The nanobody in this study covered a surface built mostly of β-strands on a transcriptional repressor from a Streptococcus phage, possibly just one domain of that protein. The surface ran from the repressor's N-terminal strand, past an acidic loop, and across a patch of aromatic and aliphatic side chains.

The target sequence: MQVETIELPVDYDADFVIPVYGDSMEPDYHSGDYVFVKLSVELVDGDIGVFEYYGDAYIKQLLINNEGAFLHSLNDKYSDIQIDRDSDFRIIGEVMGSYREN

The starting nanobody: QVQLQESGGGLVQAGGSLRLSCAASGSISGSDTVGWYRQAPGKQRELVAAILLGGLLYYANSVKGRFTISRDNAANTVYLQMNSLKPEDTAVYYCNVLRLGPDERLDTYWGQGTQVTVSS

Co-folded model of the target and the binder:
Amino acid sequence: MQVETIELPVDYDADFVIPVYGDSMEPDYHSGDYVFVKLSVELVDGDIGVFEYYGDAYIKQLLINNEGAFLHSLNDKYSDIQIDRDSDFRIIGEVMGSYREN
Amino acid sequence: QVQLQESGGGLVQAGGSLRLSCAASGSISGSDTVGWYRQAPGKQRELVAAILLGGLLYYANSVKGRFTISRDNAANTVYLQMNSLKPEDTAVYYCNVLRLGPDERLDTYWGQGTQVTVSS
Repeated sequence: MQVETIELPVDYDADFVIPVYGDSMEPDYHSGDYVFVKLSVELVDGDIGVFEYYGDAYIKQLLINNEGAFLHSLNDKYSDIQIDRDSDFRIIGEVMGSYREN
Repeated sequence: QVQLQESGGGLVQAGGSLRLSCAASGSISGSDTVGWYRQAPGKQRELVAAILLGGLLYYANSVKGRFTISRDNAANTVYLQMNSLKPEDTAVYYCNVLRLGPDERLDTYWGQGTQVTVSS
């Protein structure tokens, strides 16, 4: 039972924190990084955000273009997920920054 | 200040189930991220599952469909239901709270851990 306090380099102006799991957002985000999230539904093309997709949270880049809306992984070994009107999908918030502990 | 105590670990055969509990003594805010991590010998501690702001669920890919995180606010307790257990799930499981504070602070709270051993 212990607490560890991390002094952050900046005020991220965020509402909550999540850990990154997996490698789908590499090279920018690595498993075990913390991301700082501001609740918002006002994301635009290119923003990194947190999304609910079929009941679970994901960290992805939102892409919006003439072909539609997509959840994009920054790691190019992962395929985009197309979002359409029938998708169980919600924008949760914008990633304001991240922190990697060494 | 939050204190966390895990229970429910033990020895189980592959294919079996266990339910872990994490009793909290202290306030947990709705904006806190509450979850479970695990650490096997010689490996880094890794996320298993978390409940995010608004009750949103967040799972490691290796446990999706097998593990379910939940919480009972009246009991101030977080649960991890683990089904279809595999030897690879053998680890010490830790309850965790991530609290984003004012003044550029991130507080992380950890329990003592509970051992889960899955025999083949």

Every structure here was computed, and every verdict on binding came from a prediction, not a measurement. Residues are numbered sequentially along each chain, with no antibody scheme.

In the starting model, the binder's CDR3 lay along the target's N-terminal strand, making backbone hydrogen bonds with Glu4, Ile6 and Leu8. CDR2 reached the target's Phe16, Pro19, Tyr21 and Ala57. A script chose the edits, all in the binder, and each mutant was compared with the parent, meaning the best design up to that point.

## Mutant 1: position 98

The edit p.Leu98Tyr replaced a CDR3 leucine that rested against the target's Tyr34. It was predicted to be severely damaging. The mutant could not be placed on the target with confidence, so there were no new contacts to read. A tyrosine ring may have been too bulky or too polar for this spot. The parent stayed.

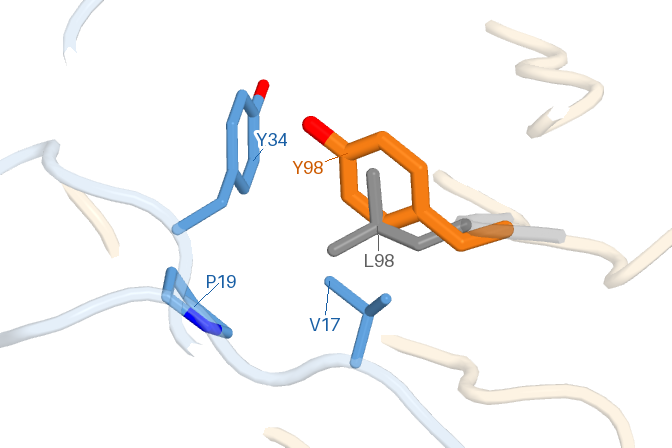
The edit p.Leu98Tyr laid onto the parent's pose near the target's Val17, Pro19 and Tyr34, with the old side chain gray, the new one orange and target residues blue. These views use one predicted model apiece and draw its polar contacts as dashes; the text follows the consensus of the predictions, so the two can differ.

## Mutant 2: positions 58 and 106

Two edits came together in p.Tyr58Phe/p.Leu106Ile. In CDR2, Tyr58 had hydrogen-bonded to the backbone of the target's Pro19 and Tyr21 and leaned on Pro19 and Ala57. In CDR3, Leu106 had paired its backbone with the target's Ile6 and nestled among Ile6, Leu8, Val17 and Tyr34.

The pair was predicted to be damaging and was dropped. Phe58, lacking a hydroxyl, made neither hydrogen bond and touched only the target's Tyr21. Ile106 kept the backbone bond, but traded side-chain contact with the target's Ile6 and Val17 for Phe36. The missing hydroxyl was a plausible cause, although the two edits could not be separated.

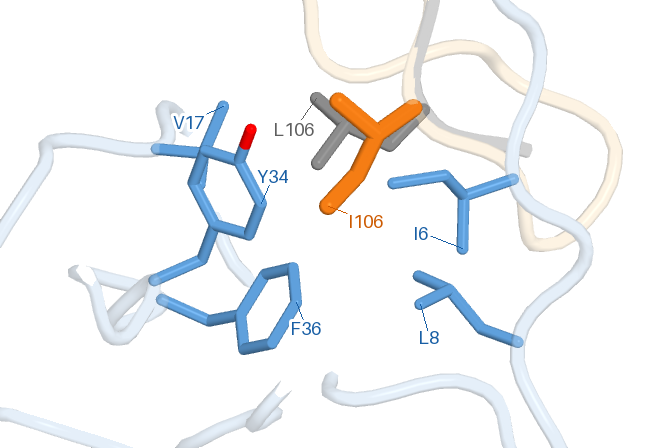
The edit p.Leu106Ile with the target's Ile6, Leu8, Val17, Tyr34 and Phe36.

## Mutant 3: positions 56 and 109

In p.Leu56Ile/p.Tyr109Leu, the first edit changed a CDR2 leucine lying against the target's Glu52, Ala57 and Ile92. The second changed a CDR3 tyrosine that covered the target's Val3. Together they were predicted to be heavily damaging, and the parent was retained. No reliable binding arrangement emerged. Branching closer to the backbone at 56 or losing the ring at 109 might each have spoiled the fit.

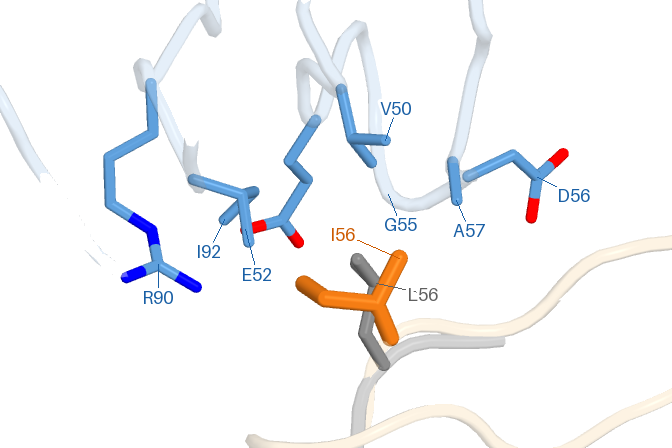
The edit p.Leu56Ile laid onto the parent's pose, near target residues including Glu52, Ala57 and Ile92.

## Mutant 4: position 108

The edit p.Thr108Ile altered a CDR3 threonine that held the backbone of the target's Glu4 through both its own backbone and its side chain. This change was predicted to be advantageous, and the mutant became the parent.

Ile108 kept the backbone pairing and, in place of the side-chain hydrogen bond, pressed against the target's Glu4 and Tyr34. Both threonine and isoleucine branch at the β-carbon and suit strands, so the edit probably preserved the local shape while burying more nonpolar surface. The new model also put the binder's Glu104 close to the target's Asp11, two negative charges side by side.

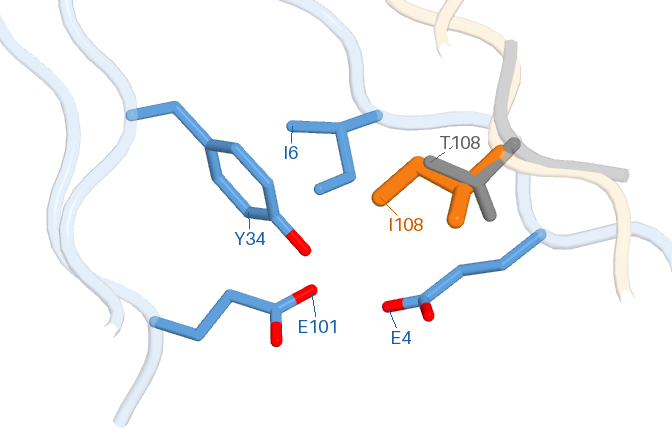
The edit p.Thr108Ile with the target's Glu4, Ile6, Tyr34 and Glu101.

## Mutant 5: positions 52 and 104

The next mutant carried p.Leu52Pro/p.Glu104Met. Leu52, in CDR2, had touched the target's Phe16 and Ile18. Glu104, in CDR3, had bonded to the backbone of the target's Leu8 and sat against Asp11.

The combination was predicted to be tolerated, with no real change, so the parent stood. Pro52 reached the same two target residues. Met104 kept the backbone bond and touched the target's Val10 and Asp11. Removing the like-charge pairing brought no evident gain, though a cost from the proline could have hidden one.

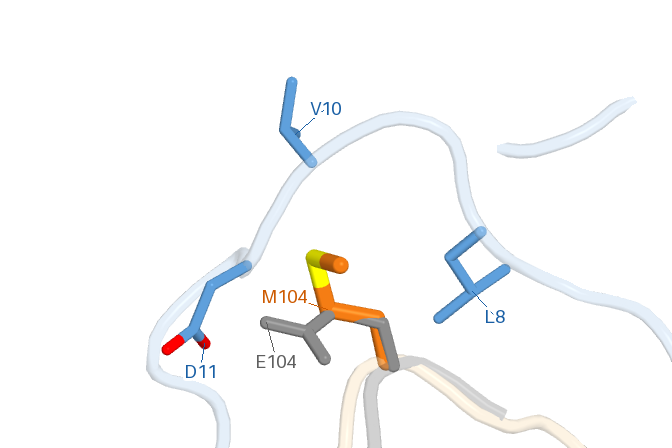
The edit p.Glu104Met with the target's Leu8, Val10 and Asp11.

## Mutant 6: position 57

With p.Leu57Phe, the change fell on a CDR2 residue whose backbone was hydrogen-bonded to that of the target's Ala57. The edit was predicted to be strongly damaging and was discarded.

Phe57 lost that bond and only grazed the target's Gly55 and Ala57. Next door, the binder's Tyr58 let go of the target's Pro19, and the binder's Leu52 came away from Phe16. The larger ring seemed to have shifted CDR2, disturbing several contacts at once.

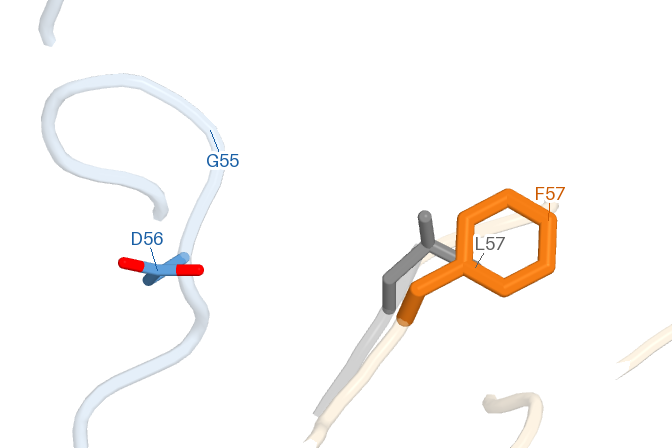
The edit p.Leu57Phe with the target's Gly55 and Asp56.

## Mutant 7: position 106

The edit p.Leu106Thr replaced the CDR3 leucine that, in this parent, bonded to the backbone of the target's Ile6 and sat among Ile6, Val17, Tyr34 and Phe36. The substitution was predicted to be very damaging, and it went no further. The modelling found no convincing complex. Threonine is shorter and more polar, so it probably could not fill this hydrophobic hollow.

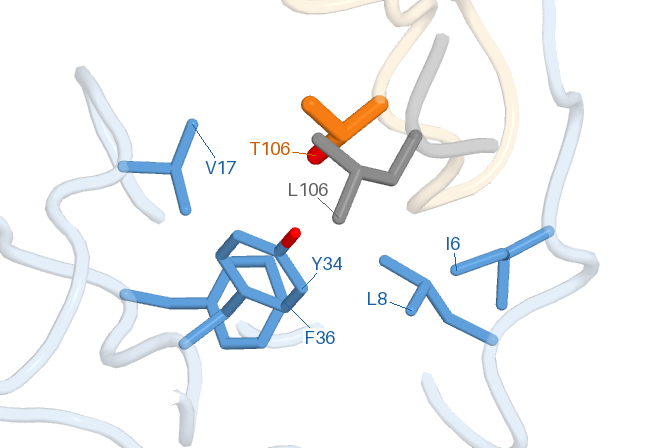
The edit p.Leu106Thr laid onto the parent's pose, among the target's Ile6, Leu8, Val17, Tyr34 and Phe36.

## Mutant 8: position 98

Here p.Leu98Tyr was made in the parent carrying Ile108, where Leu98 touched the target's Val17 and Tyr34. Once again it was predicted to be severely damaging, leaving the parent in place. The position of the bound nanobody was uncertain, as before, which suggested that the extra packing at 108 could not make up for a tyrosine here.

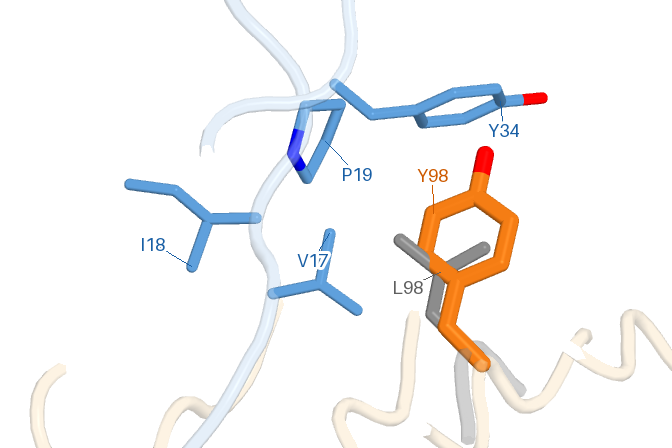
The edit p.Leu98Tyr with the target's Val17, Ile18, Pro19 and Tyr34.

## Mutant 9: positions 103 and 104

The edits p.Asp103Arg/p.Glu104Lys reversed two neighbouring charges in CDR3. Asp103 had made no lasting contact with the target, while Glu104 had bonded to the backbone of the target's Leu8 and lain beside Asp11. The double reversal was predicted to be advantageous, and both edits joined Ile108 in the new parent.

Arg103 just brushed the target's Asp11. Lys104 kept the bond to Leu8, lay along Leu8, Val10 and Asp11, and added a hydrogen bond from its own backbone to Asp11. No salt bridge appeared. Clearing negative charge from beside an acidic loop may have let CDR3 settle closer, but neither edit could claim the credit alone.

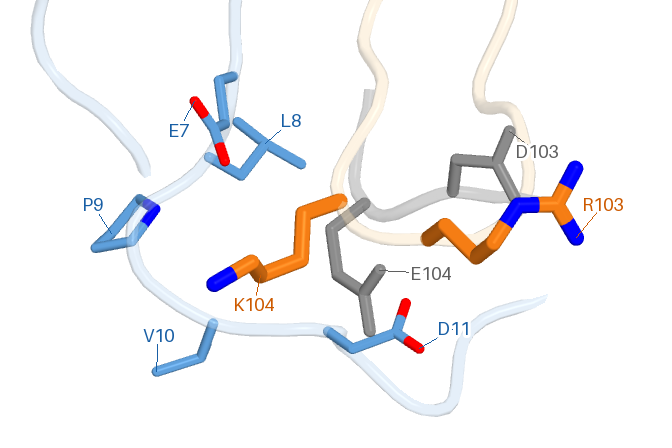
The edits p.Asp103Arg/p.Glu104Lys beside the target's Glu7, Leu8, Pro9, Val10 and Asp11.

## Mutant 10: positions 59 and 104

In p.Tyr59His/p.Lys104Tyr, one edit replaced a CDR2 tyrosine resting on the target's Asp56. The other replaced the new CDR3 lysine, with its contacts to the target's Leu8, Val10 and Asp11. This mutant was predicted to be damaging and was set aside.

His59 hardly reached Asp56. Tyr104 kept the backbone bond to Leu8 but lost the one to Asp11 and no longer packed against Leu8. The binder's Tyr37 and Tyr58 also lost hold of the target's Pro19. Either region could have accounted for the decline.

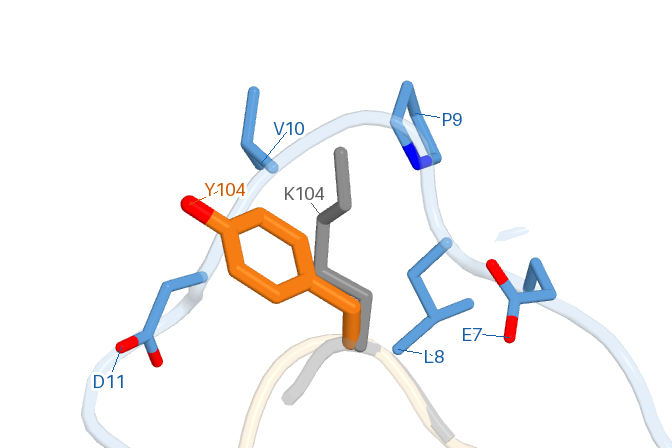
The edit p.Lys104Tyr beside the target's stretch from Glu7 to Asp11.

## Mutant 11: position 109

The edit p.Tyr109Phe removed the hydroxyl from the CDR3 ring lying over the target's Val3. It was predicted to be tolerated, about level with the parent, which was kept. Phe109 covered Val3 too, suggesting that the ring made this contact and the hydroxyl added little.

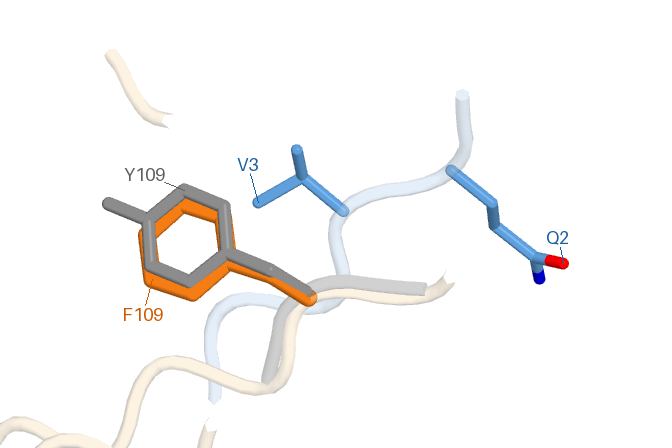
The edit p.Tyr109Phe with the target's Gln2 and Val3.

## Mutant 12: position 104

In p.Lys104Gly, the side chain that lay along the target's Leu8, Val10 and Asp11 was removed altogether. Its removal was predicted to be tolerated, without displacing the parent. Gly104 lost the packing but preserved both backbone hydrogen bonds, to Leu8 and Asp11. With Arg103 present, this position apparently worked mainly through its backbone and did not need a positive charge.

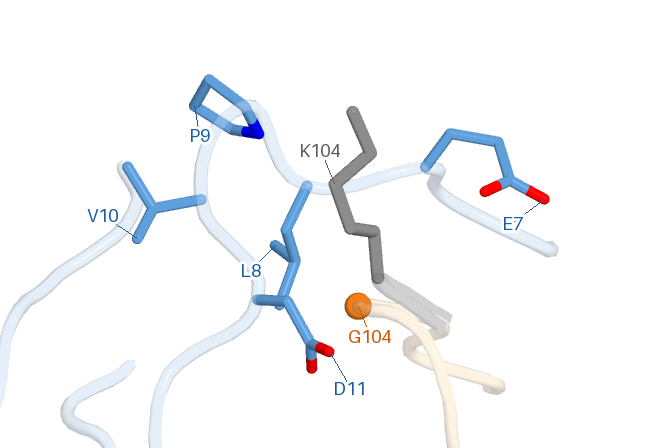
The edit p.Lys104Gly with target residues including Leu8, Val10 and Asp11.

## Mutant 13: position 103

The edit p.Arg103Leu took away the neighbouring positive charge, on a residue that only skimmed the target's Asp11. This too was predicted to be tolerated, and the parent was unchanged. Leu103 made a hydrogen bond to Asp11 through its backbone. Since each basic residue could be spared individually, the earlier gain may have come from removing the acids, or one positive charge may have been enough.

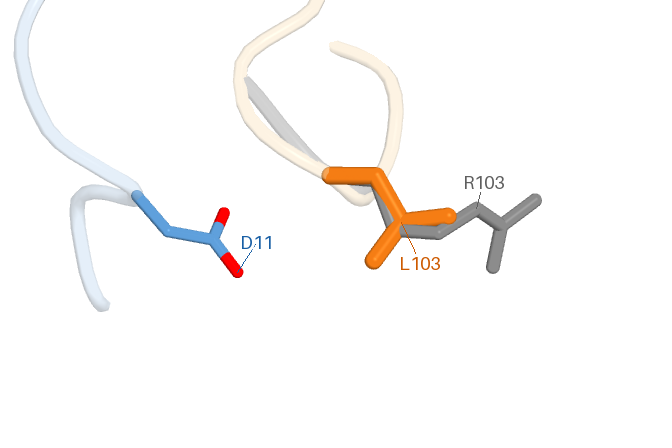
The edit p.Arg103Leu with the target's Asp11.

## Mutant 14: position 98

The edit p.Leu98Tyr returned in a parent where Leu98 touched the target's Ile18, Pro19 and Tyr34. It was predicted to be strongly damaging and was not adopted.

This time there were contacts to inspect. Tyr98 lay against the target's Val17, Pro19 and Tyr34, while the binder's Tyr37 lost Pro19 and its Leu106 lost Phe36. The ring may have crowded its neighbours, which would fit the result in all three backgrounds, though these modest shifts did not fully explain so large a drop.

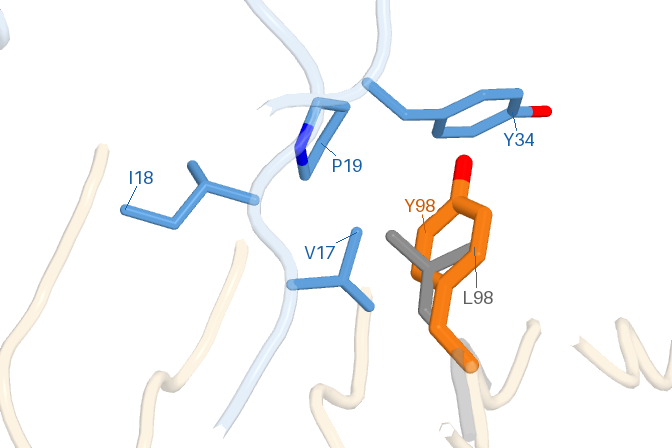
The edit p.Leu98Tyr among the target's Val17, Ile18, Pro19 and Tyr34.

## Mutant 15: position 31

In CDR1, p.Ser31Arg lengthened a residue that had only faint contact with the target's Asp15 and Phe16. The arginine was predicted to be tolerated, with no clear benefit, and was not carried forward. Arg31 lay against Asp15, formed a salt bridge with it and hydrogen-bonded to its backbone. Such bonds at the edge of an interface compete with water, which may be why they gained so little.

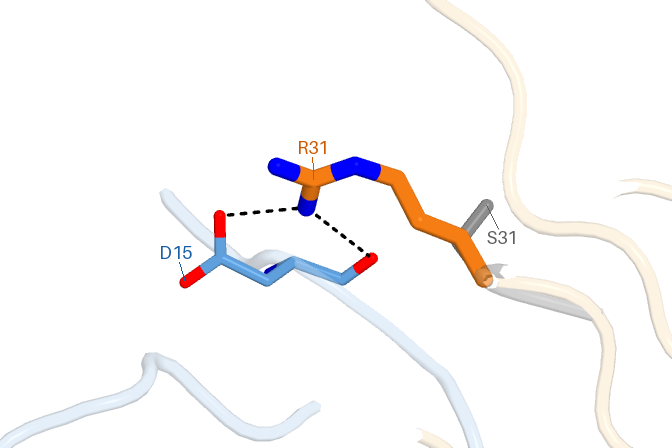
The edit p.Ser31Arg with the target's Asp15.

## Mutant 16: positions 105 and 109

The edits p.Arg105Ile/p.Tyr109Phe changed two CDR3 residues, which rested on the target's Thr5 and Val3 respectively. Both together were predicted to be tolerated, so the parent remained. Ile105 and Phe109 kept those same partners. The contact with Thr5 seemed to need only a stretch of hydrocarbon, which arginine and isoleucine both supply.

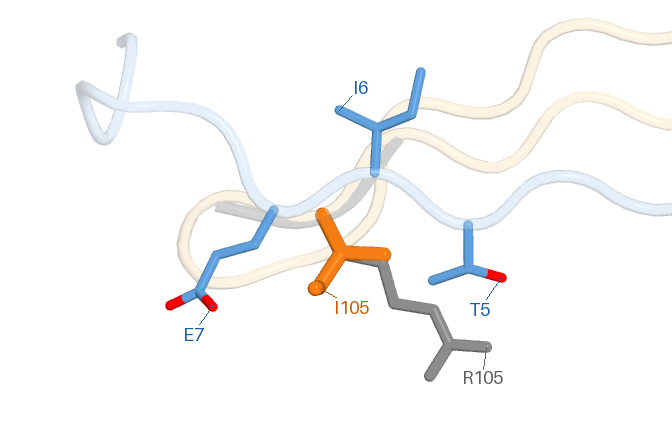
The edit p.Arg105Ile with the target's Thr5, Ile6 and Glu7.

## The resulting design

The best design overall was mutant 9, carrying p.Asp103Arg/p.Glu104Lys/p.Thr108Ile. Its interface was modelled with confidence, and it was predicted to bind far better than the starting nanobody.

Its sequence: QVQLQESGGGLVQAGGSLRLSCAASGSISGSDTVGWYRQAPGKQRELVAAILLGGLLYYANSVKGRFTISRDNAANTVYLQMNSLKPEDTAVYYCNVLRLGPRKRLDIYWGQGTQVTVSS

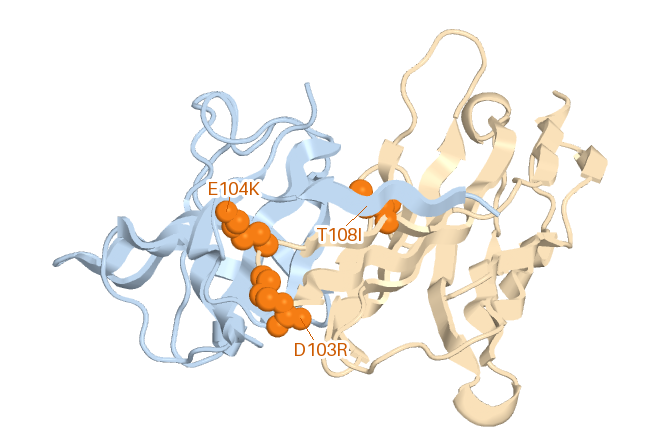
The whole final complex, with the target pale blue, the binder pale orange and the side chains that differ from the start as orange spheres.

For this target, the predictions favored a binder whose backbone paired with the N-terminal strand, through positions 104, 106, 108 and 110. They favored aliphatic side chains around the target's Tyr34: leucine at 98 and 106, and isoleucine at 108. Tyrosine at 98 and threonine at 106 were the substitutions to avoid there.

In CDR2, they favored leucine over phenylalanine at 57, preserving the backbone bond to the target's Ala57. They also appeared to favor Tyr58 bonded to the backbone of the target's Pro19, a link lost in three mutants predicted to be damaging. Leu56 and Tyr59 were safest left alone, though each was changed only alongside another edit.

Positions 31 and 105 were more permissive, and either tyrosine or phenylalanine served at 109. Near the target's Asp11, the predictions favored replacing the acidic pair at 103 and 104 while keeping the backbone hydrogen bonds, with neither basic side chain essential on its own.